# Designing a minibinder for a histidine kinase domain

The target is a signal transduction histidine kinase dimerisation/phosphoacceptor domain-containing protein from Actinoallomurus iriomotensis.

Target sequence: MDDNRHQGQELAPQLVTELSHALRTPLTSILVYAWLLADNPRKNLSAEEVGFATGIHHAGSAILHQIDHILDREARRRHRRPRLRPGTAPA

Starting binder: DSELLEIIRRIKNRTKNMKTNAEKMKERIERRIKYLKDDDDDDDDEEDIIKLLEVKIILLGAIEIIEELFDVLDEIEEEEEEEEEEDE

A model of the two together, with the target as the first chain:
């Protein structure tokens, strides 16, 4: 009666795809809003206020990079899948 | 997978930082609007207030989307946690 951590077969392909799709659309919208604020077109925001908007944009960009990294790792894992040899099947 | 759960939690923490920055900006904008409204001088305060209200509207749009992002991350985290509990 052990934890079945070794059955770490990932649900990852579907979850990774869902994560990417579900997060990218709102993140893109956030980046647009943060960019508009940070651009300060009315020149009425202080450096500190622009700094907060820049912080939002930077964090959103970091999240998009993390999502891209996850997708790239999943693609690489599929490429390097090990194969079992015929003579090593357990009884 | 616990690695995926950790990545989800890191994204959630970055989203919390986004929300914090947006709320701090909102509080500063609201404070400036209140200060201008409480000032009885009537030079160009009204124009300055309108420009700040425009900024606030854009910021509220961003905040709404950040909150939606957080809700999505919560749902994904809960689903992943349930899978970790189902090793029975």
């Amino acid at each position: 009666m052990d934890d079945n951590r070794h059955q770490g077969q990932e649900l990852a392909p579907q979850l990774v795809t869902e994560l990417s799709h579900a997060l990218r659309t709102p993140l893109t919208s956030i980046l647009v809003y943060a960019w508009l604020l940070a651009d300060n077109p009315r020149k009425n925001l202080s450096a500190e206020e622009v700094g907060f908007a820049t912080g939002i944009h930077h964090a959103g960009s970091a999240i998009l990079h993390q999502i891209d990294h996850i997708l790239d790792r999943e693609a690489r894992r599929r490429h390097r899948r090990p194969r079992l040899r015929p003579g090593t099947a357990p009884a | 997978d616990s690695e995926l759960l950790e990545i989800i939690r890191r994204i959630k923490n970055r989203t919390k930082n986004m929300k914090t920055n947006a709320e701090k900006m909102k509080e500063r904008i609201e404070r400036r609007i209140k200060y201008l409204k409480d000032d009885d001088d009537d030079d160009d305060d009204e124009e300055d207030i309108i420009k700040l209200l425009e900024v606030k509207i854009i910021l509220l749009g961003a905040i709404e989307i950040i909150e939606e992002l957080f809700d999505v991350l919560d749902e994904i985290e809960e689903e992943e946690e349930e899978e970790e509990e189902e090793d029975e």

Every structure and every statement about binding here comes from computation, and none from measurement.

## The binder's second helix

Round 1 makes the change I63M in the starting design, our first template. The binder's Ile63 has no lasting contact with the target. Following I63M, the binder is predicted to bind more strongly. Met63 also stays clear of the target, so the contacts do not explain the gain. The change enters the template.

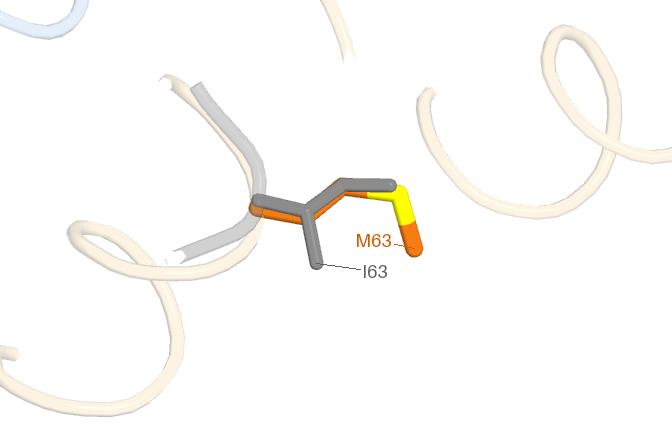
I63M, with no target residue near enough to draw; close-ups show the old side chain in gray, the new one in orange and target residues in blue. Here and below, any dashes link polar atoms that lie close in one sampled model; only those that persist from model to model count as bonds in the text.

Round 2 tries I65G, where the binder's isoleucine rests against the target's Pro26, Ile30 and Tyr33. Predicted affinity increases greatly over the template. Gly65 only grazes Pro26 and Ile30, while the binder's Glu68 now reaches Pro26 and its Leu69 leaves target Leu27. Glycine usually destabilizes a helix, but removing a branched side chain may let the two proteins settle together better here. I65G is kept.

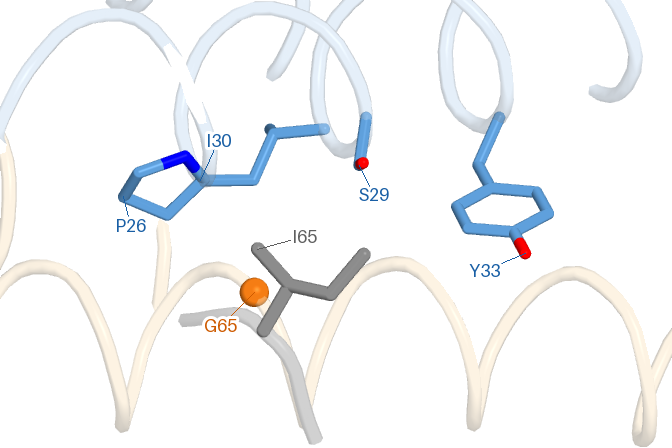
I65G beside target Pro26, Ser29, Ile30 and Tyr33.

Round 3 tests G61L at a binder glycine that just brushes the target's Tyr33. The variant's modelled interaction keeps about the strength of the template. Leu61 lies against the tyrosine, but the binder's Ala62 loses its contact with it, so one contact may simply replace another. Gly61 stays.

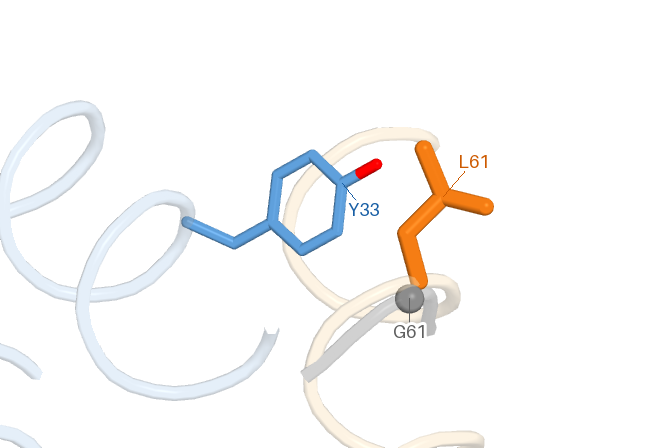
G61L beside target Tyr33.

In round 4, E83I replaces a glutamate near the binder's C-terminus that makes no steady target contact. The binder is expected to bind about as strongly as before. Ile83 finds no steady partner either, and binder Leu4 loses target Ile70. A hydrophobic side chain probably offers little unless it is buried, and the change is dropped.

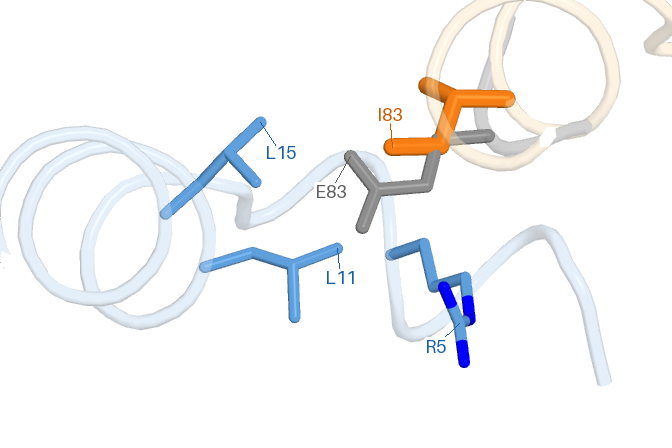
E83I with target Arg5, Leu11 and Leu15.

Round 5 introduces E68R, where the binder's glutamate leans on the target's Pro26. Computed affinity is maintained relative to the template. Arg68 leans on the same proline, suggesting that the contact depends on the side chain's carbon atoms more than its charge. Glu68 remains.

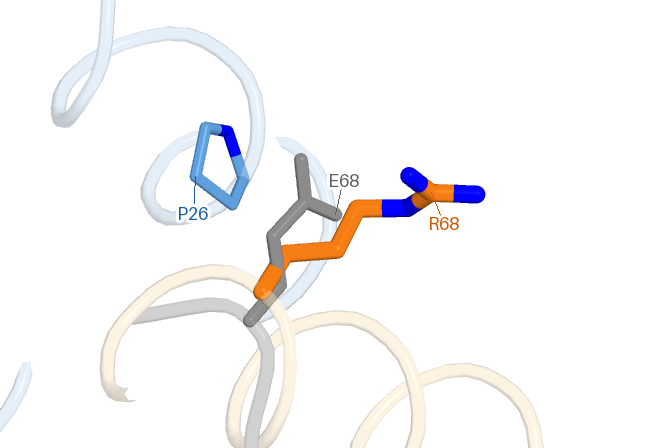
E68R beside target Pro26.

## The faces of both binder helices

Round 6 brings N21F to the first helix, where the binder's asparagine touches the target's Phe52 and Ile56. The predicted interaction is about as strong as the template's. Phe21 keeps these partners and adds target Gly55. An aromatic ring looks suited to this nonpolar patch, and the contacts do not show why it brings no gain. Asn21 stays.

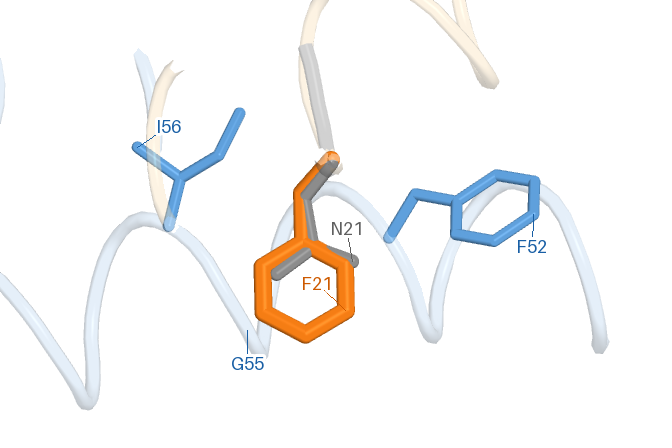
N21F with target Phe52, Gly55 and Ile56.

Round 7 makes V72A, shortening a binder valine that meets the target's Ala22 and Leu23. In the model, the variant binds about as strongly as before. Ala72 reaches only Ala22; meanwhile binder Leu69 regains target Leu27 and binder Leu4 loses target Ile70. Small rearrangements may offset the missing bulk. The template keeps Val72.

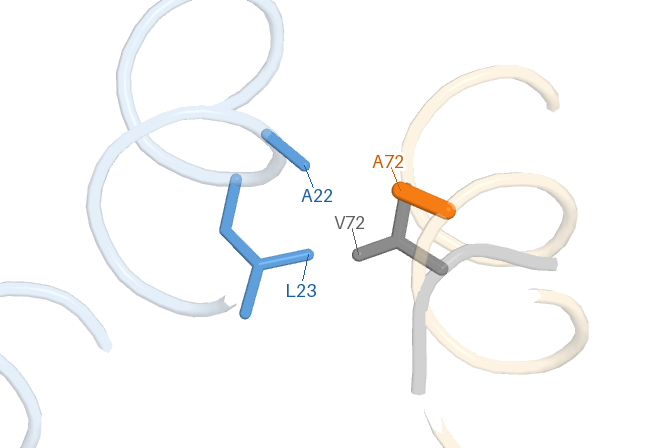
V72A beside target Ala22 and Leu23.

Round 8 combines E3N and V55M. The binder's Glu3 forms a salt bridge with the target's Arg73, and its Val55 touches target Leu45. Predicted affinity holds at about the template's level. Asn3 has no steady contact, whereas Met55 spans target Leu37, Pro41 and Leu45. Nearby, binder Ile29 reaches Leu45, binder Lys51 gains a backbone hydrogen bond with target Asn44, and binder Arg32 loses its packing against target Glu49. Gains and losses may cancel, or both changes may matter little. Neither is kept.

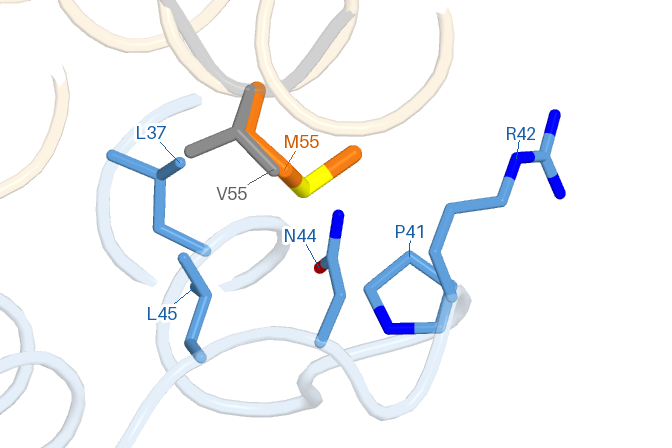
V55M with target Leu37, Pro41, Arg42, Asn44 and Leu45.

Round 9 returns to the binder glutamate that touches target Pro26, this time with E68I. The modelled interaction retains roughly the template's strength. Ile68 also touches Pro26, while binder Leu69 loses target Ile30. Acidic, basic and hydrophobic residues fare alike here, so the position appears tolerant. The template is unchanged.

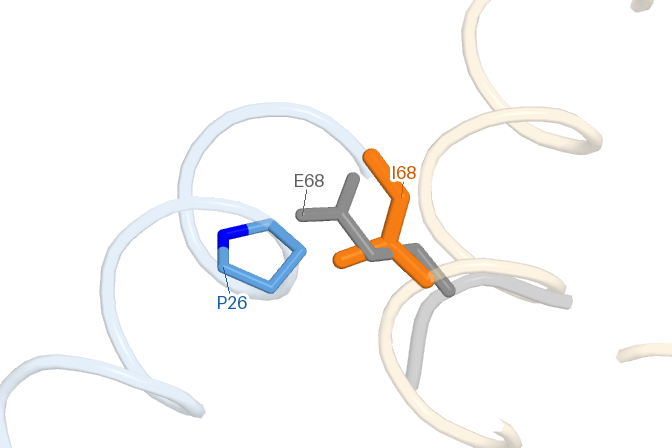
E68I beside target Pro26.

Round 10 pairs N17V with L69N. The binder's Asn17 has no steady partner, and its Leu69 sits against the target's Leu23, Pro26 and Ile30. Following these changes, the binder is predicted to bind more strongly. Val17 meets target Ala59, and Asn69 lies against Leu23 and Leu27. Other contacts shift: binder Leu4 moves from target Ile70 to Leu15, binder Ile11 from target Gln66 to Leu23, binder Asn21 gains target Gly55, and binder Ile76 loses Leu23. Valine may extend the hydrophobic face, and the more compact asparagine may ease the fit despite its polarity, but neither can be credited alone. Both enter the template.

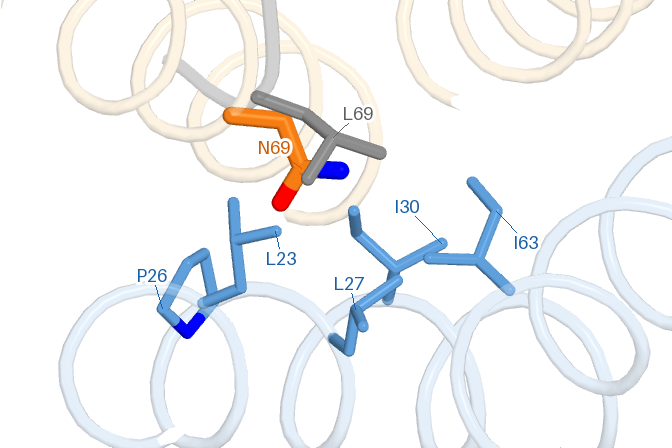
L69N among target Leu23, Pro26, Leu27, Ile30 and Ile63.

## The target's Gln66 and Tyr33, and the binder's tail

Round 11 tests R10S, at a binder arginine in only glancing contact with the target's Gln66. Computed affinity stays close to that of the template. Ser10 forms a hydrogen bond to Gln66, but such a bond may yield little if it merely replaces one to water. Arg10 stays.

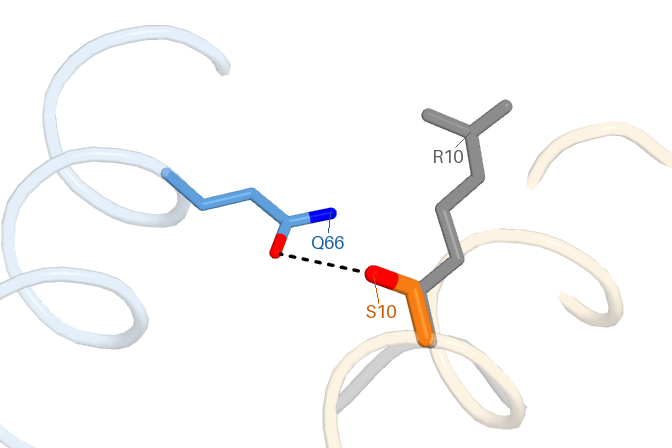
R10S beside target Gln66.

Round 12 makes D87N in the binder's tail, where the aspartate has no lasting target contact. The variant's predicted interaction keeps about the template's strength. Asn87 likewise has no partner, although binder Glu3 now touches target Leu11. This charge probably lies too far from the interface to matter, and the change is set aside.

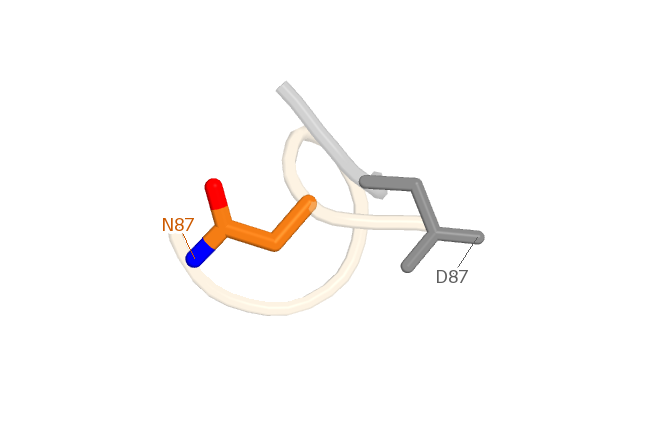
D87N, with no target residue near enough to draw.

Round 13 combines R14K and I58K. The binder's Arg14 lies along the target's Ala62 and Ile63 and hydrogen-bonds to Gln66, while its Ile58 rests on target Tyr33 and Leu37. This binder is predicted to bind far more weakly. The model cannot place it reliably on the target, so there are no new contacts to read. Lys58 would bring a charge into a hydrophobic patch, and Lys14 lacks arginine's reach and branched hydrogen-bonding group. Either or both could be responsible, and neither is kept.

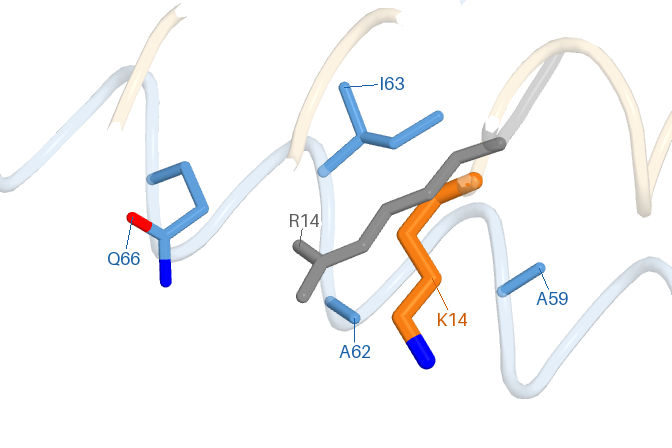
R14K with target Ala59, Ala62, Ile63 and Gln66.

## The target's Leu19 and Phe52 regions

Round 14 tries I76F, where the binder's isoleucine contacts the target's Glu18 and Leu19. Expected affinity is maintained against the template. Phe76 adds target Ala22, binder Leu4 gains target Val16, and binder Glu79 moves away from the like-charged Glu18. However, binder Asn69 loses target Leu23 and binder Glu80 loses target Leu15. The ring seems to redistribute contacts without improving the fit, so Ile76 stays.

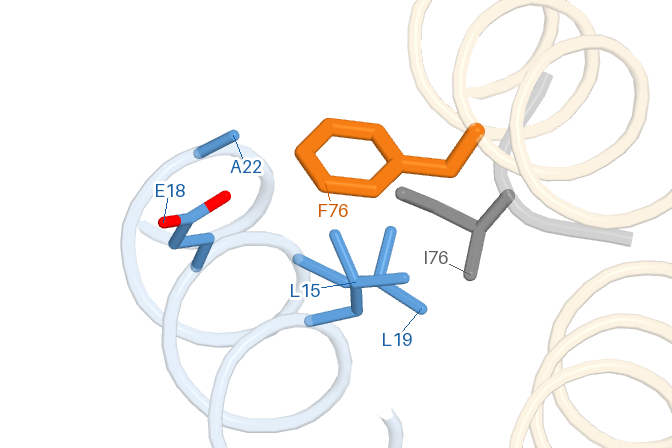
I76F with target Leu15, Glu18, Leu19 and Ala22.

Round 15 makes M25L at a binder methionine nestled among the target's Leu37, Leu45, Phe52 and Ala53. The variant is modelled to bind about as strongly as before. Leu25 touches only target Glu49 and Phe52, and binder Arg32 loses its packing against Glu49. A shorter hydrophobic side chain apparently suffices, despite its reduced reach. Met25 remains.

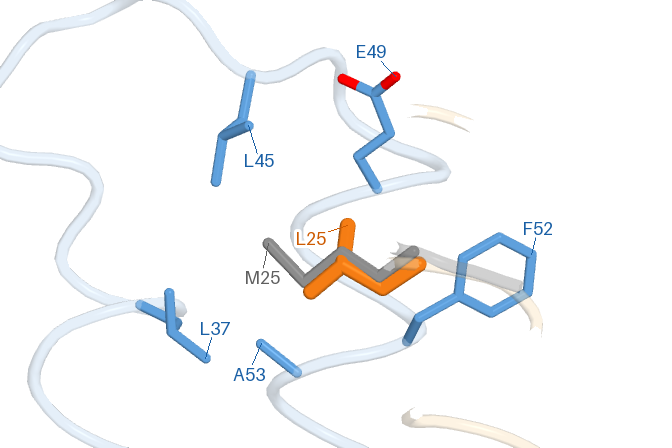
M25L with target Leu37, Leu45, Glu49, Phe52 and Ala53.

Round 16 joins R28Y with E68R. The binder's Arg28 forms a salt bridge with the target's Glu48 and lies against Glu49 and Phe52, while its Glu68 touches target Pro26. Predicted affinity remains near the template's. Tyr28 contacts the same residues without the salt bridge, and Arg68 stays on Pro26. Binder Ile11 gains target Gln66 and binder Ile29 gains Glu49, while binder Met25 loses target Leu45 and binder Arg32 packs against Glu49 no longer. Since E68R was neutral in an earlier template, ring packing may be compensating for the salt bridge. Neither change is kept.

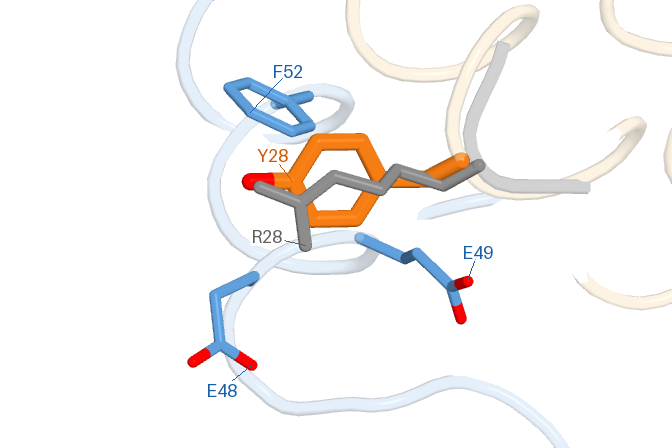
R28Y with target Glu48, Glu49 and Phe52.

## The whole interface

The best design is the template from round 10, carrying N17V, I63M, I65G and L69N. It is predicted to bind far more strongly than the starting design, with a confidently modelled interface.

Final binder: DSELLEIIRRIKNRTKVMKTNAEKMKERIERRIKYLKDDDDDDDDEEDIIKLLEVKIILLGAMEGIEENFDVLDEIEEEEEEEEEEDE

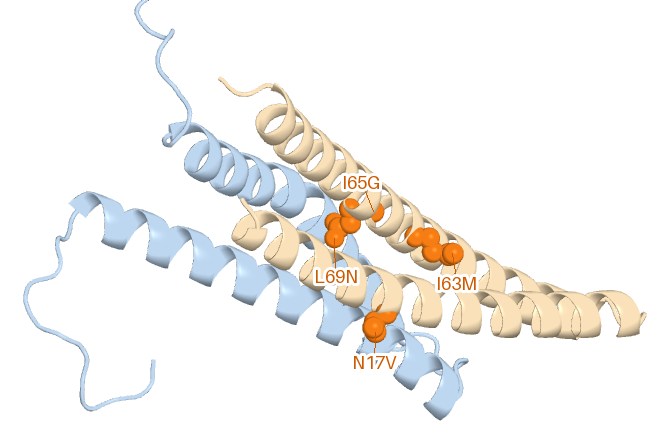
The final complex, with the target in pale blue, the binder in pale orange and side chains that differ from the start as orange spheres.

The predictions favor two binder helices presenting a largely hydrophobic face. On the first, Ile11, Val17, Met18 and Met25 cover the target's Leu23, Ile30, Leu37, Phe52, Ile56, Ala59 and Ile63. On the second, Ile58, Leu59 and Ala62 cover target Tyr33 and Leu37, while Ile66, Leu73 and Ile76 meet target Ile30, Leu23 and Leu19. Polar contacts flank this face: binder Arg14 with target Gln66, Arg28 and Arg32 with target Glu48 and Glu49, and Glu54 and Glu3 with target Arg42 and Arg73. Many of these positions were never varied, so their roles rest on the modelled structure.

The clearest predicted preference is for glycine over isoleucine at binder position 65, facing target Pro26 and Ile30. The predictions also favor Val17 and Asn69 as a pair, and Met63 for reasons the contacts leave open. Position 68 accepts varied chemistry, and larger hydrophobic residues at 21, 61 or 76 bring no computed benefit. They argue against restoring isoleucine at 65 and, most strongly, against replacing Arg14 and Ile58 together with lysine.